Researcher: A tyrosine stands among acidic residues on a helix of our target, the SGNH hydrolase-type esterase domain-containing protein from Okeania sp. SIO2C9.

The target sequence is: MIYTEFQYFLRIKRQLFLSVNLNIKEIVSQSRQLGAVVILTTIFPMSEVPFKRKFFWSPDIVATAIQEVNDFIYSLENEDVIIFDTGDILVNQQGKVRGEYSIDFIHLNRAGYKVLNEKLMPVLKRL

The starting binder, a 113-residue nanobody, is: QVQLQESGGGLVQAGGSLRLSCAASGNIDEIGRMGWYRQAPGKEREFVAAIRRGGNTYYADSVKGRFTISRDNAKNTVYLQMNSLKPEDTAVYYCASGNRRYWGQGTQVTVSS

Folding the sequences together gives this model.
Amino acid sequence: MIYTEFQYFLRIKRQLFLSVNLNIKEIVSQSRQLGAVVILTTIFPMSEVPFKRKFFWSPDIVATAIQEVNDFIYSLENEDVIIFDTGDILVNQQGKVRGEYSIDFIHLNRAGYKVLNEKLMPVLKRL
Amino acid sequence: QVQLQESGGGLVQAGGSLRLSCAASGNIDEIGRMGWYRQAPGKEREFVAAIRRGGNTYYADSVKGRFTISRDNAKNTVYLQMNSLKPEDTAVYYCASGNRRYWGQGTQVTVSS
């Protein structure tokens, strides 16, 4: 029972990742066909997940999903597709969004968005 | 201003291993994530692997399970351990930082069949 349920969850998770990645690829392709330079942002990781949330929510599954989508986002990088790595700006040494940038374990506060905007400006100026 | 210097390229038989190094110097605060890219003759430069300041790693599908990126913060150096090399991995490998603002000169990797 547990083994079969685990394989079912893995299959569902993989199908969701394939759908997201295909949609990102299609949007990038359509934008490039219009002659646009595309700036892709990575999905920033979670901050520290409260202990009680771990009983009802699987942070490891979500973290794995973010990693796999970000791996795919990085694979799209080329001369016309620029990756703006939001996680590189926001994370601490444990790879989690810093508390000073977070409202909760998945949402940024104003300071988080402010620092992203400040780091985005030089990227835009180099276009 | 950041300067990047690659090393460790060379000629290797298919199935073999190489370890690339990229030493960063200059304004360390501008480094951010570091990454490896490669360009084969007649092809676009493509992403290989990246490592964030916080240690998170990312890989292209074509190298997952074979390549490992790591960093030594004390030496400001990033490594690419390349195992199970294939002829398709033949390319000039470039180190980059600062969201591709800074690039190394490149190091040739040639994998013979």

Numbering runs sequentially along each chain, without an antibody scheme. What kind of evidence do we have?

Modeller: Every structure and every effect on binding we discuss is computed rather than measured. Each design is compared with the incumbent, the best so far. Initially that is the starting nanobody, which has no reliable placement on the target.

Researcher: What does p.Arg33Pro do, in the binder's CDR1 loop?

Modeller: It is predicted to be harmful. Neither version settles into a trustworthy pose, so contacts cannot say why.

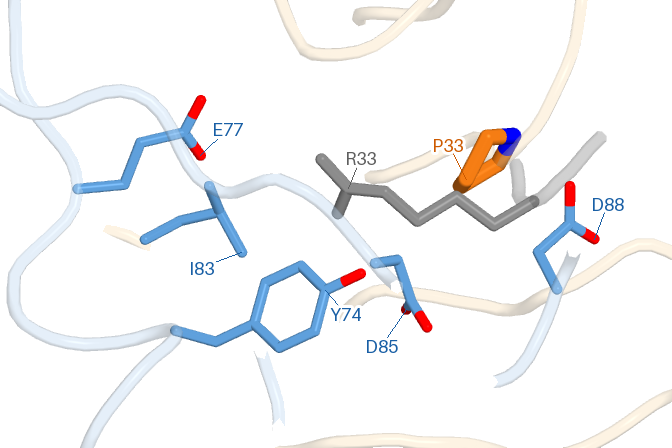
The p.Arg33Pro edit, old side chain gray and new orange, with target Tyr74, Glu77 and Asp85 in blue. Throughout, dashed lines are the polar contacts of just the one model drawn; some don't hold up in repeat predictions, and the text doesn't count them.

Researcher: And p.Arg53Lys in CDR2 with p.Gly98Arg in CDR3?

Modeller: That design underperforms in silico. It adds positive charge, but its placement remains uncertain.

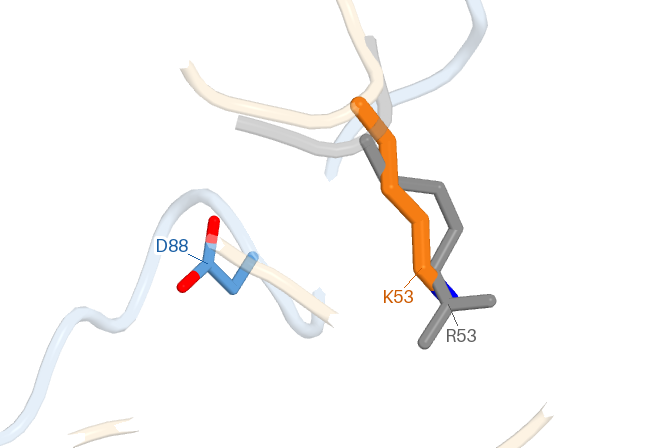
The p.Arg53Lys edit with target Asp88.

Researcher: What about p.Arg33Asp in CDR1 with p.Arg52Gly in CDR2?

Modeller: Predicted affinity decreases. Making the loops less positive yields no dependable pose either.

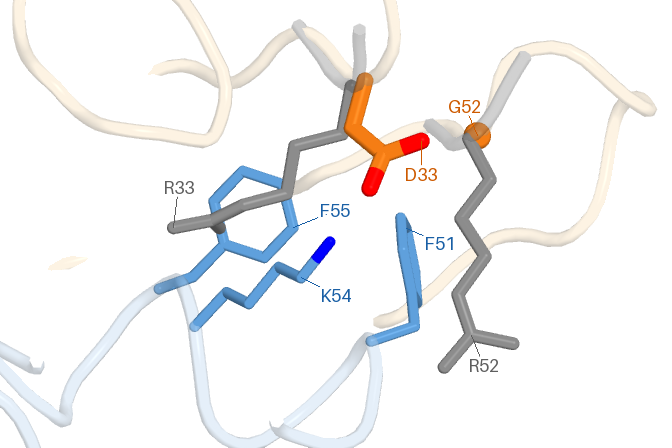
The p.Arg33Asp and p.Arg52Gly edits with target Phe51, Lys54 and Phe55, the old binder overlaid on the new pose.

Researcher: Suppose p.Arg33Pro comes with p.Asn99Ser in CDR3?

Modeller: The pair is predicted to be deleterious, again with no credible interface to interpret.

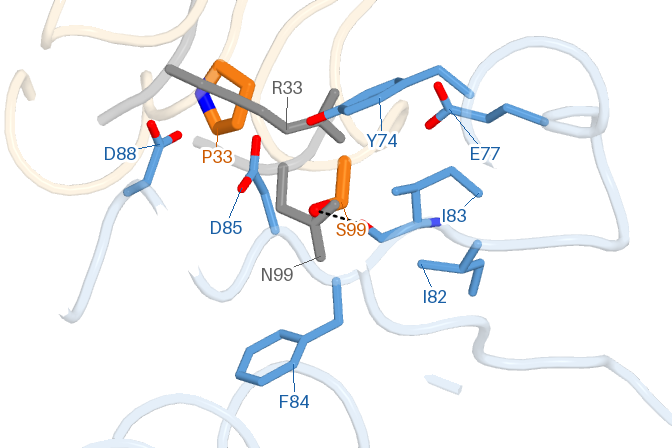
The p.Arg33Pro and p.Asn99Ser edits with target Tyr74, Ile83 and Asp85.

Researcher: How does p.Ala50Val in CDR2 fare?

Modeller: It is predicted to weaken binding. Valine is bulkier and branched, but without a settled pose I cannot blame a clash.

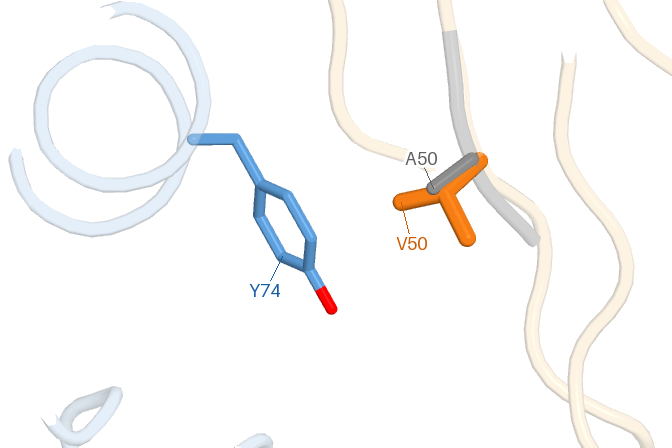
The p.Ala50Val edit with target Tyr74.

Researcher: What about p.Arg52Asn with p.Gly54Asn, both in CDR2?

Modeller: Predicted affinity increases greatly, and this becomes the incumbent. A defined pose appears, in which binder Asn52 hydrogen-bonds to target Asp85 and rests against Asp88. Binder Asn54 hydrogen-bonds to the target backbone at Gly87, Asp88 and Val91. Short amides can donate and accept hydrogen bonds, which plausibly suits this patch of carboxylates and exposed backbone, though neither edit can be credited separately.

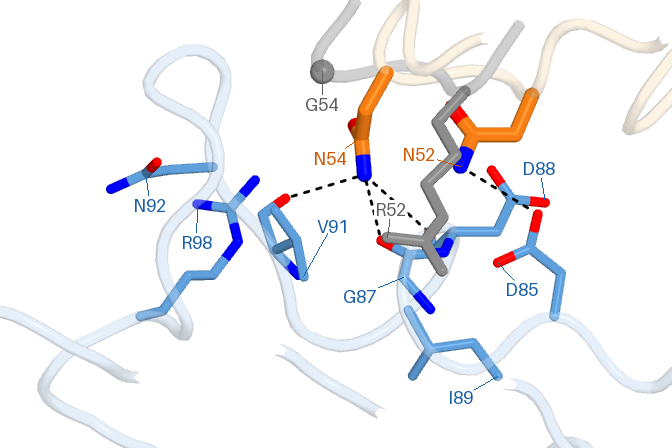
The p.Arg52Asn and p.Gly54Asn edits with target Asp85, Gly87, Asp88 and Val91.

Researcher: From there, what follows from p.Asn52Arg with p.Arg101Glu in CDR3?

Modeller: The design underperforms in silico. Binder Arg52 makes a salt bridge to target Asp85 in place of the hydrogen bond, and binder Glu101 turns a like-charge encounter with target Arg126 into another. Contacts also appear elsewhere, including binder Glu44 with target Arg32. However, binder Phe47 and Arg53 lose their packing against target Ser75 and Asp88, respectively, and binder Asn54 loses its bond to target Gly87. That rearrangement may cost more than the charge pairs return.

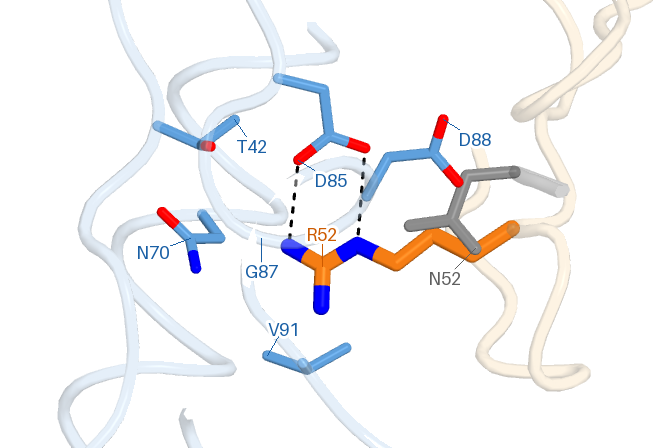
The p.Asn52Arg edit with target Asp85, Gly87 and Asp88.

Researcher: And p.Tyr58Ala with p.Tyr59Arg, in CDR2?

Modeller: They are predicted to be very harmful, and the pose becomes unreliable. In the incumbent, binder Tyr58 lies against target Asn70 and Tyr74, while the backbone of binder Tyr59 hydrogen-bonds to target Asp71. Alanine cannot cover a helix face as a ring does, although either edit could be responsible.

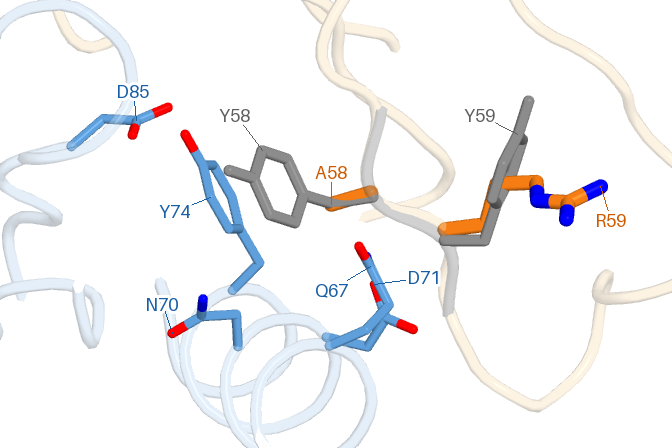
The p.Tyr58Ala and p.Tyr59Arg edits overlaid on the earlier pose, with target Asn70, Asp71 and Tyr74.

Researcher: What do p.Asn52Lys and p.Arg53Lys do in that loop?

Modeller: Predicted affinity decreases sharply, leaving no convincing placement. The incumbent's Asn52 bonds to target Asp85, and its Arg53 holds target Asp88 through packing, a salt bridge and a backbone hydrogen bond. Lysines complement those acids in charge, so shape and hydrogen-bond geometry probably matter too.

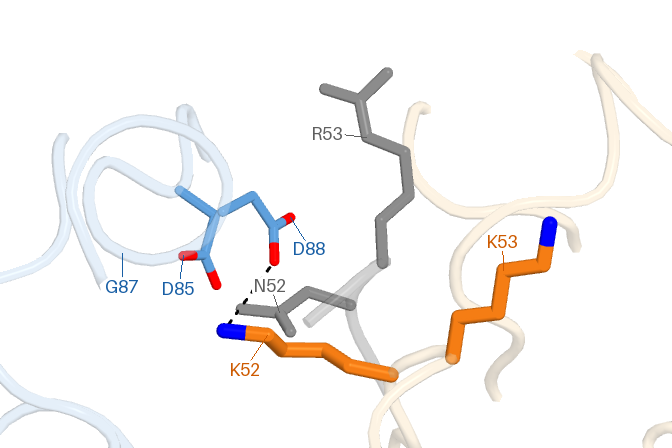
The p.Asn52Lys and p.Arg53Lys edits with target Asp85, Gly87 and Asp88.

Researcher: How about p.Asn52Gln with p.Tyr58Trp?

Modeller: This design underperforms badly in silico and cannot be placed with confidence. Both edits keep the chemical class but add size. The fit at target Asp85, or against target Asn70 and Tyr74, may be too close to allow that.

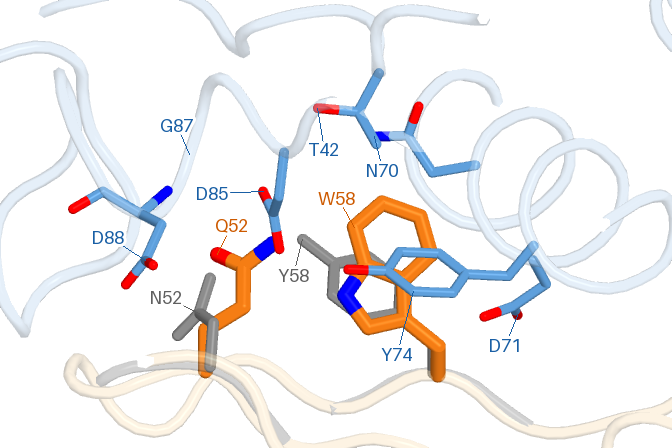
The p.Tyr58Trp and p.Asn52Gln edits overlaid on the earlier pose, with target Asn70, Tyr74 and Asp85.

Researcher: And p.Asn52Gln with p.Tyr59His?

Modeller: That combination is predicted to be strongly deleterious, again without a clear pose. Binder Tyr59 bonds to target Asp71 through backbone, which histidine also offers. Suspicion therefore falls on glutamine's extra methylene, though that edit never appears alone.

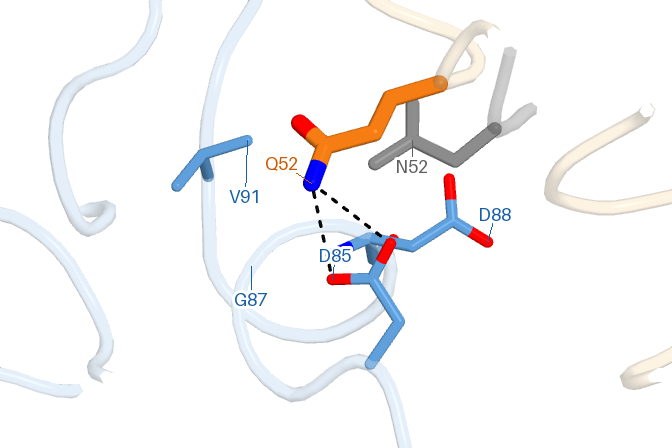
The p.Asn52Gln edit with target Asp85, Gly87 and Asp88.

Researcher: What happens with p.Tyr58Leu in CDR2 and p.Arg100His in CDR3?

Modeller: They are predicted to weaken binding severely, and the placement turns uncertain. Leucine removes the flat ring beside target Tyr74, and histidine replaces an arginine that touches target Glu77 and Asn78 and bonds to their backbone. Either loss could matter.

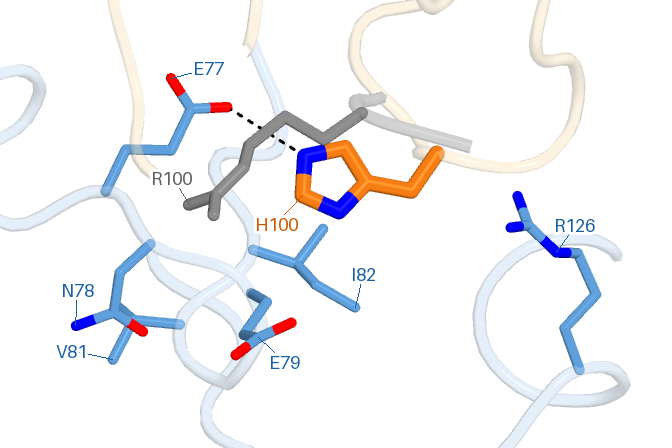
The p.Arg100His edit with target Glu77, Asn78 and Arg126.

Researcher: What if p.Arg100His is paired with p.Asn54Tyr in CDR2?

Modeller: Predicted affinity decreases. Binder Tyr54 lies against target Asp88, Val91, Asn92 and Gln93, but lacks asparagine's bonds to the backbone. Binder His100 hydrogen-bonds to target Glu77 and gives up Asn78. Packing may be a poor substitute for those polar contacts. Since a pose survives with histidine here, the previous collapse more likely involves losing binder Tyr58.

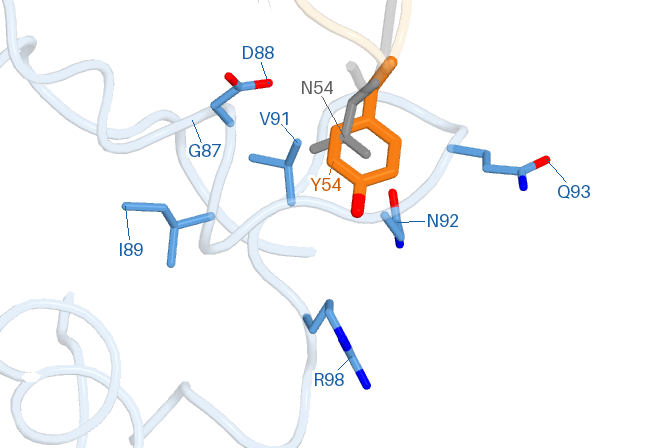
The p.Asn54Tyr edit with target Asp88, Val91, Asn92 and Gln93.

Researcher: And p.Arg100Pro alone?

Modeller: It is predicted to be beneficial and joins the incumbent. Proline leaves target Glu77 and Asn78 and sits against target Arg126. Neighbouring binder Arg101 escapes that arginine's like charge and forms a salt bridge with target Glu77, although binder Arg53 loses its packing against target Asp88. I infer that proline's constrained backbone arranges CDR3 for better charge pairing.

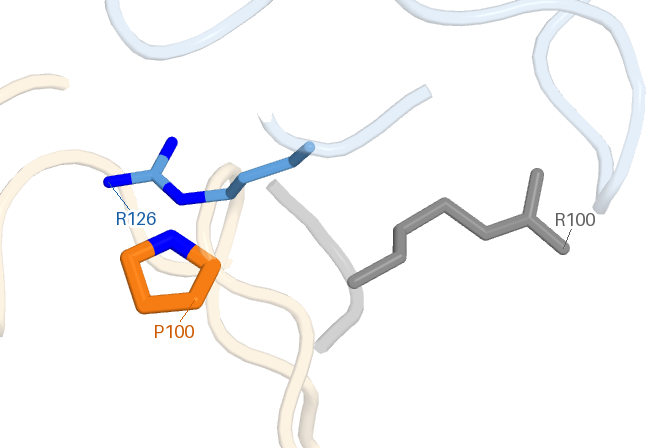
The p.Arg100Pro edit with target Arg126, the old binder overlaid on the new pose.

Researcher: On that background, what about p.Arg33Pro in CDR1 with p.Thr57Ser in CDR2?

Modeller: The design outperforms the incumbent in silico, so both edits carry forward. Binder Arg33 gives up hydrogen bonds to target Tyr74 and the Ile83 backbone, plus a salt bridge to Glu77, while proline nestles against target Asp85 and Asp88. Binder Asn52 and Arg53 gain packing against those respective aspartates, and binder Asn99 now bonds to the target's Ile83 backbone. Binder Ser57 keeps threonine's backbone bond to target Gln67.

The contact changes suggest that proline lets its neighbours settle closer, but serine may contribute. The same proline edit is predicted to be harmful in the starting nanobody, so any benefit depends on context.

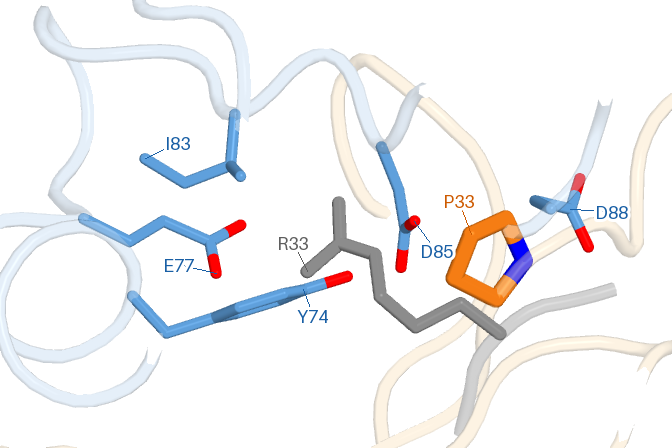
The p.Arg33Pro edit with target Tyr74, Glu77, Ile83, Asp85 and Asp88.

Researcher: What do p.Pro33Arg and p.Pro100Arg do together?

Modeller: They are predicted to weaken binding. Binder Arg33 and Arg100 form salt bridges with target Glu77 and Glu79, respectively, but binder Arg101 loses Glu77 and again approaches target Arg126. Binder Asn52 also loses packing against target Asp85, and binder Asn99 its bond to target Ile83. The long side chains seem to gain contacts at their neighbours' expense.

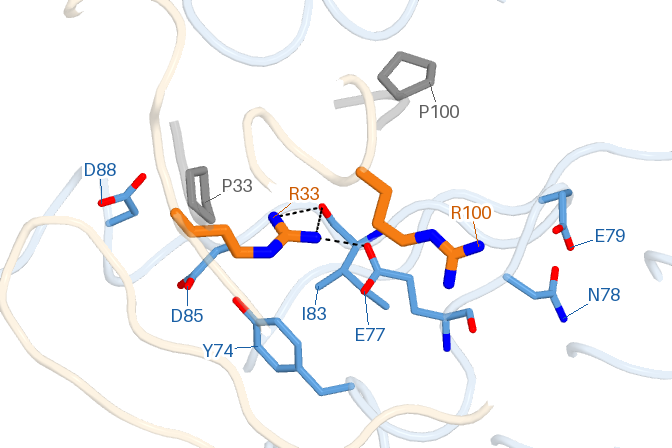
The p.Pro33Arg and p.Pro100Arg edits with target Tyr74, Glu77, Glu79 and Ile83.

Researcher: And p.Pro100Glu in CDR3?

Modeller: Predicted affinity decreases steeply, and no trustworthy pose remains. Binder Pro100 touches target Arg126 and bonds to it through backbone. Glutamate might in principle pair with that arginine, but it may loosen the loop or repel target Glu77 and Glu79.

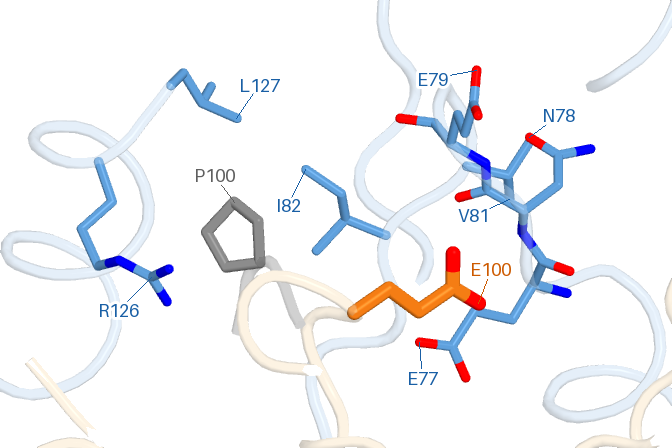
The p.Pro100Glu edit overlaid on the earlier pose, with target Glu77, Glu79 and Arg126.

Researcher: Which design is best overall?

Modeller: The one carrying p.Arg33Pro, p.Arg52Asn, p.Gly54Asn, p.Thr57Ser and p.Arg100Pro. It far outperforms the start in silico, with a moderately confident interface.

Its sequence is: QVQLQESGGGLVQAGGSLRLSCAASGNIDEIGPMGWYRQAPGKEREFVAAINRNGNSYYADSVKGRFTISRDNAKNTVYLQMNSLKPEDTAVYYCASGNPRYWGQGTQVTVSS

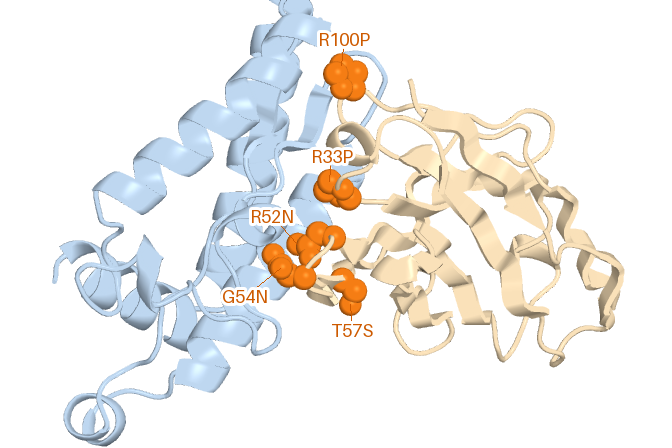
The final complex, target pale blue and binder pale orange, with side chains that differ from the start as orange spheres.

Researcher: So what does this target want from a binder?

Modeller: The predictions favor short amides at binder positions 52 and 54, facing target Asp85 and the nearby backbone, with binder Arg53 pairing with target Asp88. They favor tyrosine at binder position 58, against the helix bearing target Tyr74. The binder's framework supports this, with Phe47 against target Tyr74, Tyr37 bonding to target Glu77 and Lys64 pairing with target Asp71.

With that CDR2 in place, they favor proline at binder position 100 beside target Arg126, leaving binder Arg101 to meet target Glu77, and probably proline at binder position 33. They disfavor glutamate at binder position 100 and, judging only from combined edits, longer side chains at 52 or replacements for Asn54 and Tyr58. Avoid adding positive charge merely because the site is acidic: in these models, a new salt bridge can come with the loss of the contacts around it.